# Reshaping a minibinder against a QdtA cupin protein

The starting design is a 63-residue minibinder that lays two helices across the strands and neighboring loops of its target, a sugar 3,4-ketoisomerase QdtA cupin domain-containing protein from Adhaeribacter. All structures and shifts in binding described here come from computation, with no measurement to confirm them.

Target sequence: MLEPRIWEPEPVLFAADFAGDKNRGYLVSTQQAANLPFTIRRVFWSFGMREDLNKGEHAHRLDQKILVALQGQVVIQTETTQIRQFNLDSPFQALYVPALCWIKLRYSPASILLAFSSTDYAEADYIRNYAEFKQLRQLRNL

Starting binder: NDESEEELAELMERFSELAQQVIDVSRKLHETDDPEEKKELQQQMNSIMQQIIAVAKEIAKRQ

Backbone model:
């Protein structure tokens, strides 16, 4: 039995079997899906990129996400207390992004990013001003 | 052309159907306490994700 996953207020890269290769990992995917920290409310994707583009530059007040690169490479820079960088270049890995985590994304050409969200889309949940993001984290002792 | 547009539309519709299945299975996984039902739902989720990957790759070919 796999160990329980503890979801922290920090981004976490973890092994995912969402892409499923019969030879490589049905068991791992089964356990990961059972242990997600939220019920999925929204699924969306990003594709059609012809060149590298910088995307994101926001945080969410409440929304949590799981991100998977289905094809190509997506580089994700996260900021909570620390700035970290994650390279999603395999459908066998996923990035958990908590609330109050600032992100910037860069897509490779022809990449496809799948996202699972814990809440429905709400513009009020976005923090698009970086100074506001930093202030909010300080007010909450994060 | 019309045939290429119809193929892409069908793939996008299929992706949307699979996305809804992810949402439904995720909800059921969080609602159930039955270990056998949980195992079956986990297997369903894995299968749905494999189909999403296949559909996404087909969409990418038409870029």

On binder helix 1, Met12, Phe15, Ala19, Val22 and Ile23 cover a largely hydrophobic strand surface that includes target Val43, Trp45, Leu114 and Phe116. Binder Ser26 hydrogen-bonds to the backbone of target Ile40. Helix 2 lies alongside, setting Met49 against target Phe18, Leu114 and Phe116.

Each step mutates the parent sequence, meaning the best design so far, and is compared with it. Mutations always refer to the binder.

## Step 1: K57H

Lys57, on helix 2, only grazes target Gln71. Histidine here is predicted to boost binding greatly, and K57H is carried forward.

His57 also just brushes Gln71, so its own contacts do not explain the gain. Nearby packing shifts: binder Phe15 and Ile52 reach target Leu70, binder Ile53 moves from that leucine to target Pro91, and binder Ala56 leaves target Ile112. The helices may simply settle better.

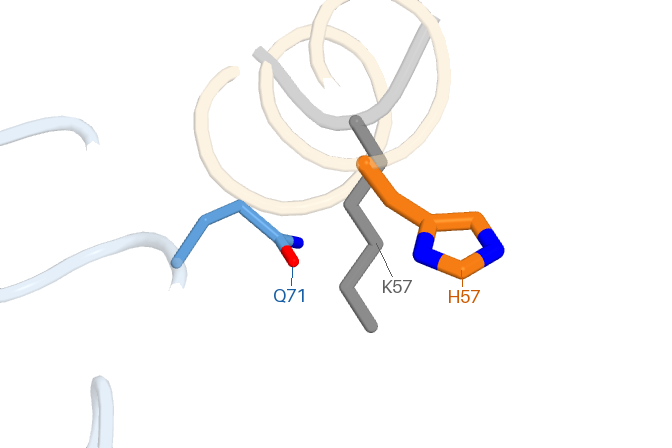
K57H beside target Gln71, with the old side chain gray, the new one orange and target residues blue. These views use one predicted model apiece and draw its polar contacts as dashes; the text follows the consensus of the predictions, so the two can differ.

## Step 2: F15I and N46T

Phe15 on helix 1 rests against target Trp45, Leu70 and Leu114. Asn46 on helix 2 contacts target Phe18 and hydrogen-bonds to target Ser29. The double mutant ranks lower and is dropped.

Ile15 retains only Trp45, while Thr46 loses the hydrogen bond and skims the target loop from Asp17 to Gly20. Either mutation could be responsible.

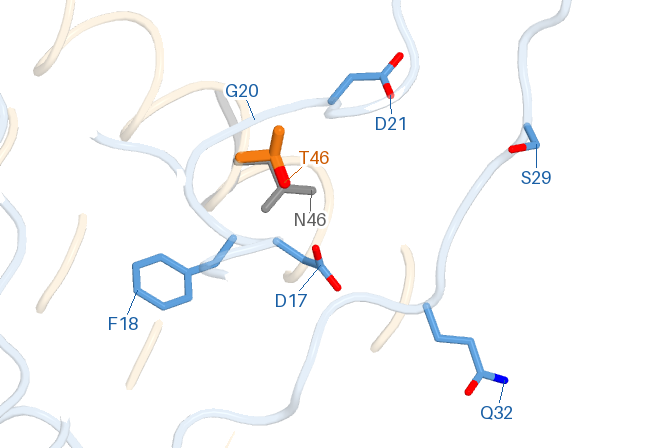
N46T among target Asp17, Phe18, Gly20 and Ser29.

## Step 3: M12H

In the parent sequence, Met12 of helix 1 leans on target Phe47. Histidine leaves predicted binding about the same, so methionine stays.

His12 keeps that contact and adds a hydrogen bond to target Trp45. The bond may only repay the cost of taking a polar ring out of water.

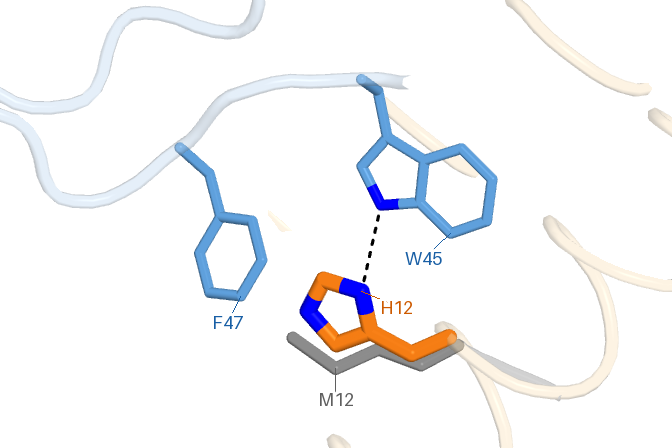
M12H next to target Trp45 and Phe47.

## Step 4: F15M

Phe15, which spans target Trp45, Leu70 and Leu114, now changes alone. The calculation favors methionine, and F15M joins K57H in the parent sequence.

Met15 holds only Trp45, so added contact is not the explanation. A flexible, unbranched side chain may fit beside the tryptophan with less strain than a rigid ring.

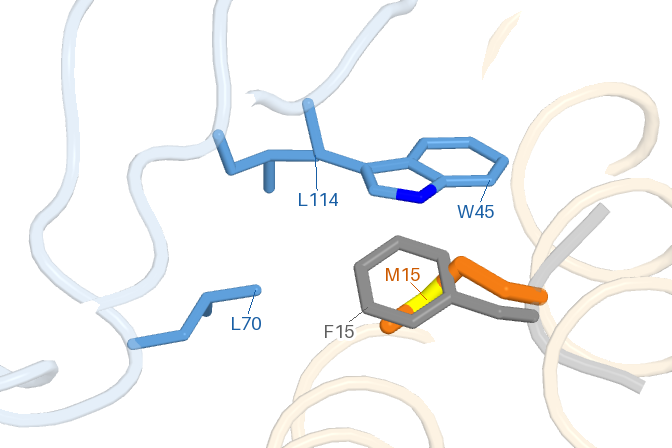
F15M with target Trp45, Leu70 and Leu114.

## Step 5: A19G

Ala19 on helix 1 places its methyl group against target Val43. With glycine, the modelled interaction is essentially unchanged, and alanine is retained.

Gly19 hardly reaches Val43, which suggests that the methyl contact contributes little.

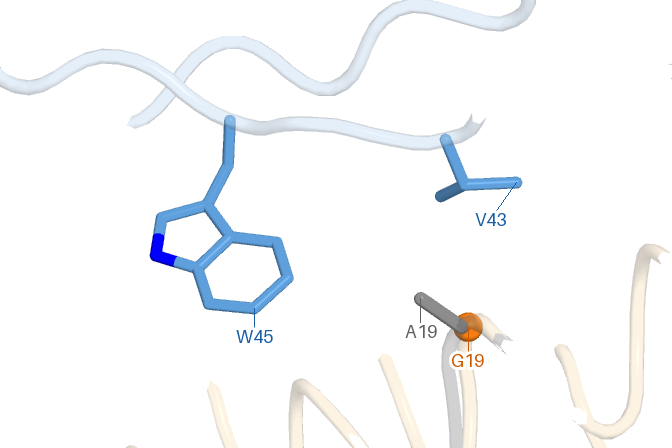
A19G near target Val43 and Trp45.

## Step 6: Q43I and I53A

Both positions lie on helix 2, where Gln43 has no lasting contact with the target and Ile53 sits against target Pro91. The pair is predicted to diminish binding and is set aside.

Binder Ile43 finds no partner either, and Ala53 gives up Pro91 for a glancing contact with target Gln71. Lost hydrophobic bulk at 53 is a plausible cause, though neither mutation is tested alone.

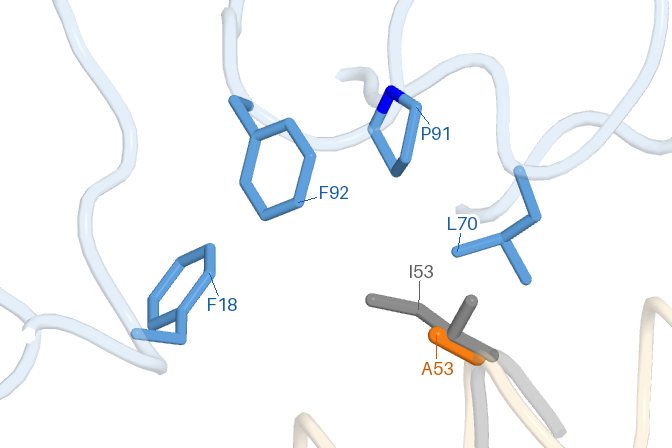
I53A amid target Phe18, Leu70, Pro91 and Phe92.

## Step 7: I23F

Ile23 of helix 1 lies across target Arg41 and Val43. With phenylalanine, the modelled interaction gets much weaker, so isoleucine remains.

Phe23 keeps Arg41 but loses Val43, and a new hydrogen bond from binder Gln42 to the backbone of target Ala34 does not compensate. The larger, flat ring probably suits this strand surface less well than compact isoleucine.

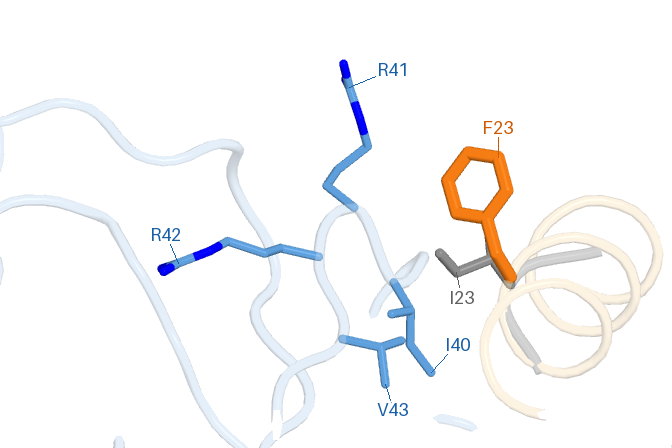
I23F along target Ile40, Arg41, Arg42 and Val43.

## Step 8: Q50N and I53L

Gln50 on helix 2 touches target Ala19 and hydrogen-bonds to the target backbone at Phe18 and Ala19. Binder Ile53 meets target Pro91. The variant ranks about level with the parent sequence and is not adopted.

The shorter Asn50 loses the hydrogen bonds, while Leu53 keeps Pro91 and adds target Leu70. The effects may cancel, or both may be small.

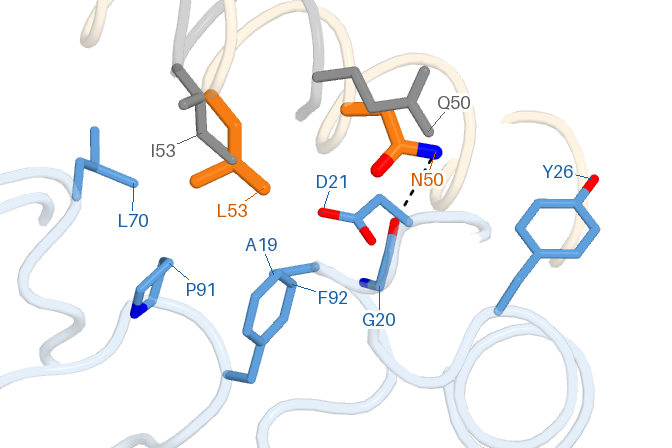
Q50N and I53L with target Ala19, Gly20, Leu70 and Pro91.

## Step 9: M15V

Binder Met15 lies against target Trp45. Valine in its place is strongly disfavored by the calculation, and methionine stays.

Val15 still contacts Trp45, and binder Ile23 even gains target Arg42, so the contacts leave the drop unexplained. Valine is shorter and branches at its beta carbon, next to the backbone, which may suit both the helix and this site poorly.

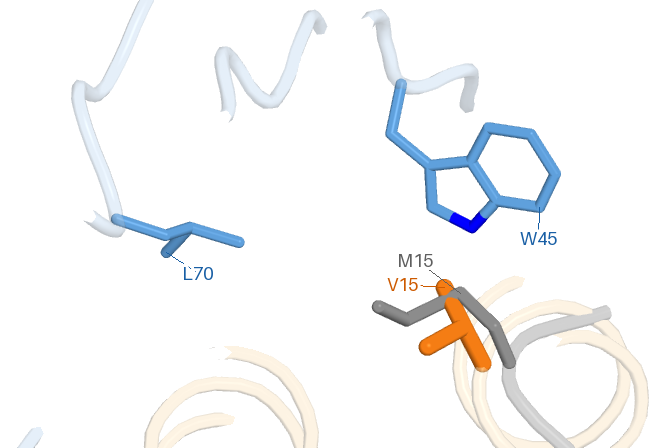
M15V beside target Trp45 and Leu70.

## Step 10: L29Y

Leu29, late in helix 1, makes no persistent contact with the target. Tyrosine makes little difference to predicted binding and is not kept.

Tyr29 just reaches target Asn35, probably too lightly to matter.

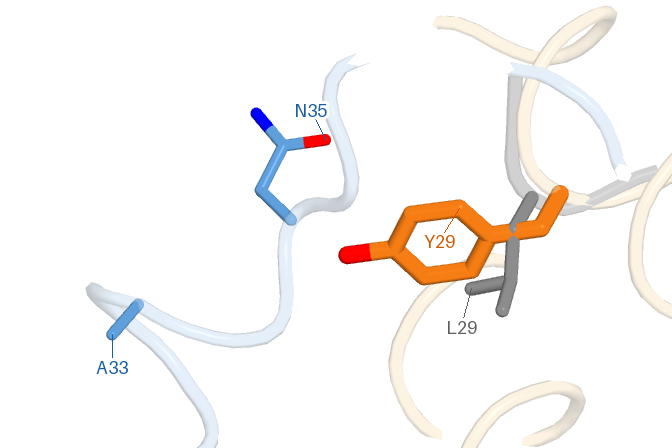
L29Y near target Ala33 and Asn35.

## Step 11: M12W and A19F

On helix 1, Met12 contacts target Phe47 and Ala19 contacts target Val43. Making both aromatic is predicted to diminish binding, so the parent sequence stands.

Trp12 adds target Trp45, and Phe19 spreads over target Val43, Phe44, Trp45 and Leu114. Meanwhile, binder Ile23 loses target Arg41, and binder Ile59 trades target Ile112 for Trp45. One or both rings may push the helices out of position despite the added contact.

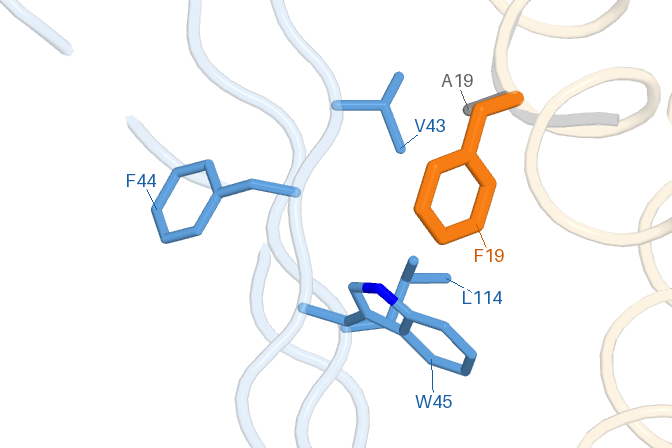
A19F with target Val43, Phe44, Trp45 and Leu114.

## Step 12: L29F and Q50E

Binder Leu29 has no regular partner, whereas binder Gln50 hydrogen-bonds to the target backbone at Phe18 and Ala19. The calculation shows no clear preference, and neither mutation is kept.

Phe29 settles on target Ala34 and Asn35. Glu50 still touches Ala19 but loses the hydrogen bonds, consistent with a carboxylate being unable to donate them. As in step 8, those bonds appear dispensable or replaceable.

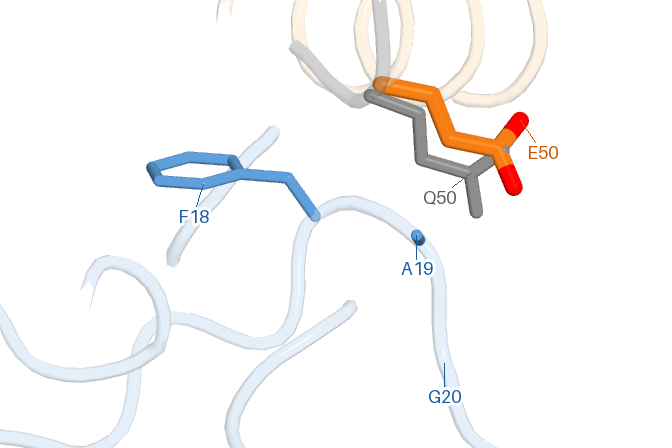
Q50E beside target Phe18, Ala19 and Gly20.

## Step 13: M15I

Binder Met15, resting on target Trp45, is exchanged for a residue of similar size. The design ranks far lower and is discarded.

Ile15 keeps Trp45, binder His57 gains a hydrogen bond to target Gln71, and binder Ile23 loses target Arg41. Taken with the valine result, this points to beta branching, more than size, as the likely problem.

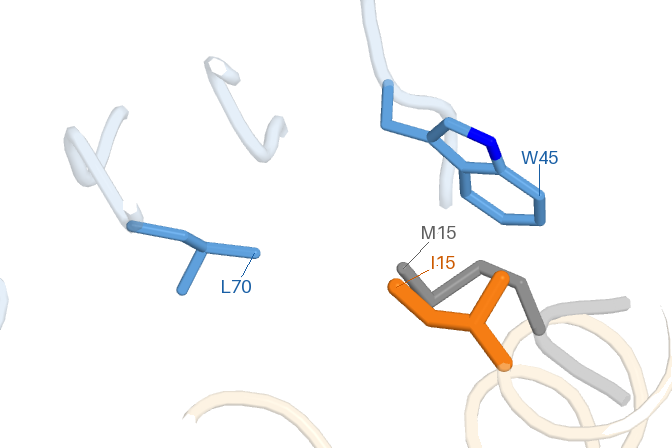
M15I next to target Trp45 and Leu70.

## Step 14: V22S and A56M

Val22 on helix 1 nestles against target Val43 and Phe116, and Ala56 on helix 2 meets target Leu70. Together the mutations are predicted to diminish binding sharply, and both are dropped.

The binder can no longer be placed reliably, so its new contacts are unknown. Serine may weaken a hydrophobic anchor, methionine may crowd a close approach, or both.

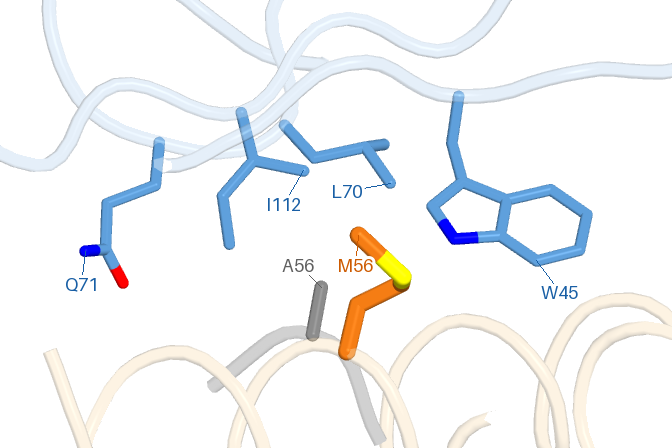
A56M with target Trp45, Leu70, Gln71 and Ile112.

## Step 15: M45F and Q50M

On helix 2, Met45 does not consistently reach the target, while Gln50 hydrogen-bonds to the backbone of target Phe18 and Ala19. The modelled interaction gets stronger, and both mutations enter the parent sequence.

Phe45 engages target Phe18, Leu36 and Phe116. Met50 exchanges the hydrogen bonds for nonpolar contact with target Phe18, Ala19 and Phe92. Binder Ile53 also gains Phe92, although binder Ile23 loses target Arg41. Fuller burial of this hydrophobic patch probably helps, but the credit belongs to the pair.

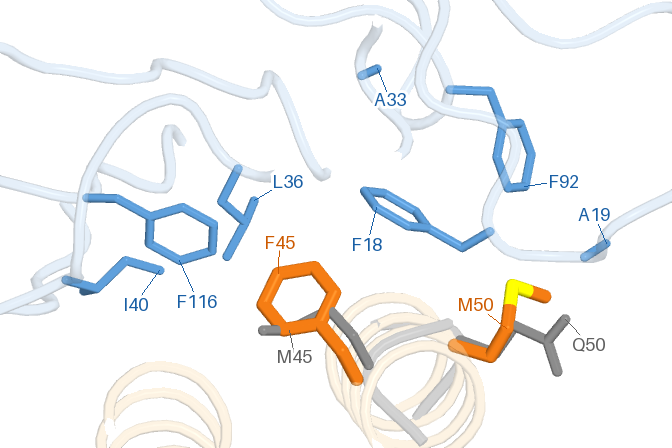
M45F and Q50M among target Phe18, Ala19, Leu36, Phe92 and Phe116.

## Step 16: A56N

Binder Ala56, against target Leu70, now changes alone. The calculation heavily disfavors asparagine, so alanine stays.

Asn56 still meets Leu70, but binder Ile59 and Ala60 lose target Ile112 and Gln71, respectively. New contacts from binder Ala19 to target Trp45 and from binder His30 to target Leu36 do not make up for it. A larger, polar residue may pry the end of helix 2 away.

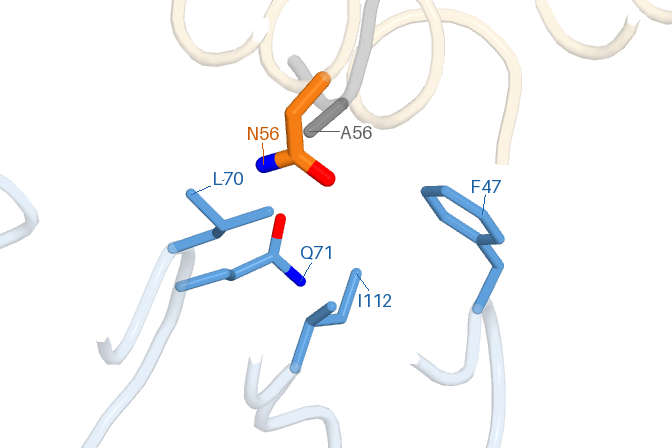
A56N amid target Phe47, Leu70, Gln71 and Ile112.

## Step 17: S16W and A19V

On helix 1, Ser16 skims target Trp45 and Ala19 sits on target Val43. This combination ranks lower and is not carried forward.

Trp16 makes no firmer contact than serine, while Val19 adds Trp45. Binder Phe45 gains target Ile40, but binder Val22 loses target Phe116. As in step 11, bulk at 19 may disturb neighboring packing, though the accompanying mutation could also be responsible.

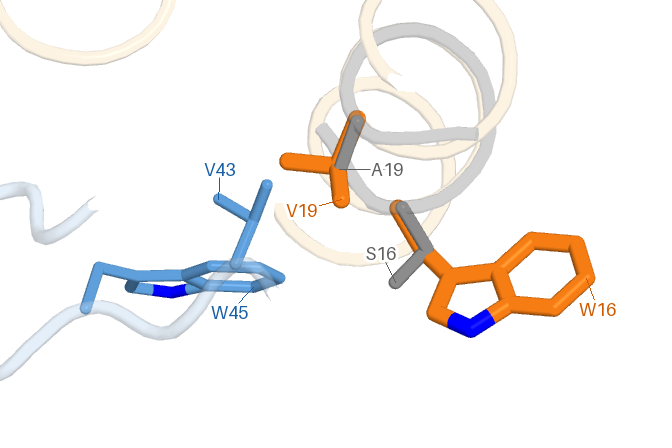
S16W and A19V beside target Val43 and Trp45.

## Step 18: M15A and M49W

Met15 on helix 1 contacts target Trp45, and Met49 on helix 2 contacts target Phe18, Leu114 and Phe116. With both replaced, the modelled interaction gets weaker, and the parent sequence is retained.

Ala15 still touches Trp45, and Trp49 adds target Val68 and Leu70. Helix 1 gains contacts elsewhere, but binder Phe45 loses target Leu36, and binder Met50 loses target Phe18 and Ala19. Tryptophan may displace its neighbors, or alanine may underfill its site.

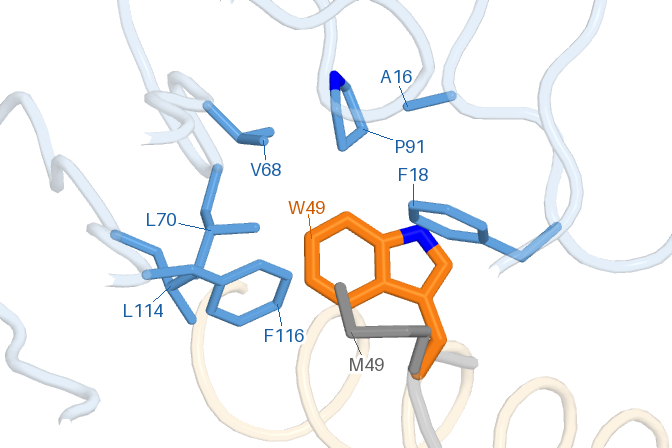
M49W with target Phe18, Val68, Leu70, Leu114 and Phe116.

## The final design: F15M, M45F, Q50M and K57H

The best design comes from step 15. It ranks far higher than the start, and its interface is predicted with confidence.

Final binder: NDESEEELAELMERMSELAQQVIDVSRKLHETDDPEEKKELQQQFNSIMMQIIAVAHEIAKRQ

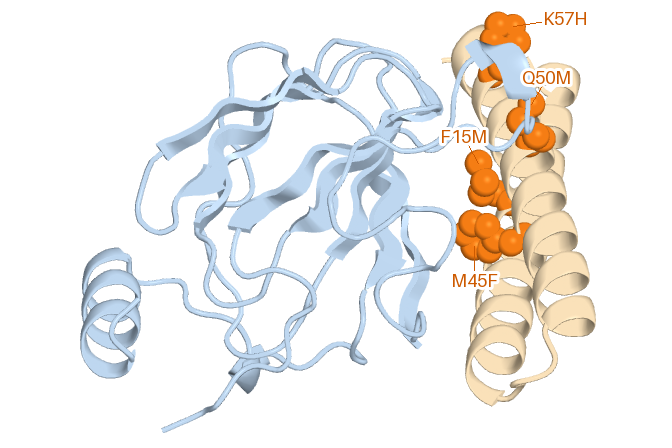
The final complex, with the target pale blue, the binder pale orange and the side chains changed by F15M, M45F, Q50M and K57H as orange spheres.

## What this target wants from a binder

The predictions favor closely fitted hydrophobic side chains on both helices. On helix 1, that means flexible methionine at 15 against target Trp45, a small residue at 19, and compact Val22 and Ile23 over target Val43. Binder Ser26 and His30 supply hydrogen bonds to target Ile40 and Thr39, though neither is varied.

On helix 2, the favored arrangement combines Phe45 and Met50 with the original Met49, covering target Phe18, Leu36, Phe92, Leu114 and Phe116. Isoleucine or leucine appears suitable at 53, and alanine at 56. Histidine is strongly preferred to lysine at 57, where it hydrogen-bonds to target Gln71 in the final model.

The predictions argue against beta branching at binder position 15, phenylalanine at 23 and asparagine at 56. Paired mutations suggest, less firmly, avoiding extra bulk at 19 or 49, serine at 22, alanine at 53 and methionine at 56. The changes tried at 12 and 29 offer no evident gain. Added contact alone is a poor guide, because a side chain that reaches more of this target can cost its neighbors their fit.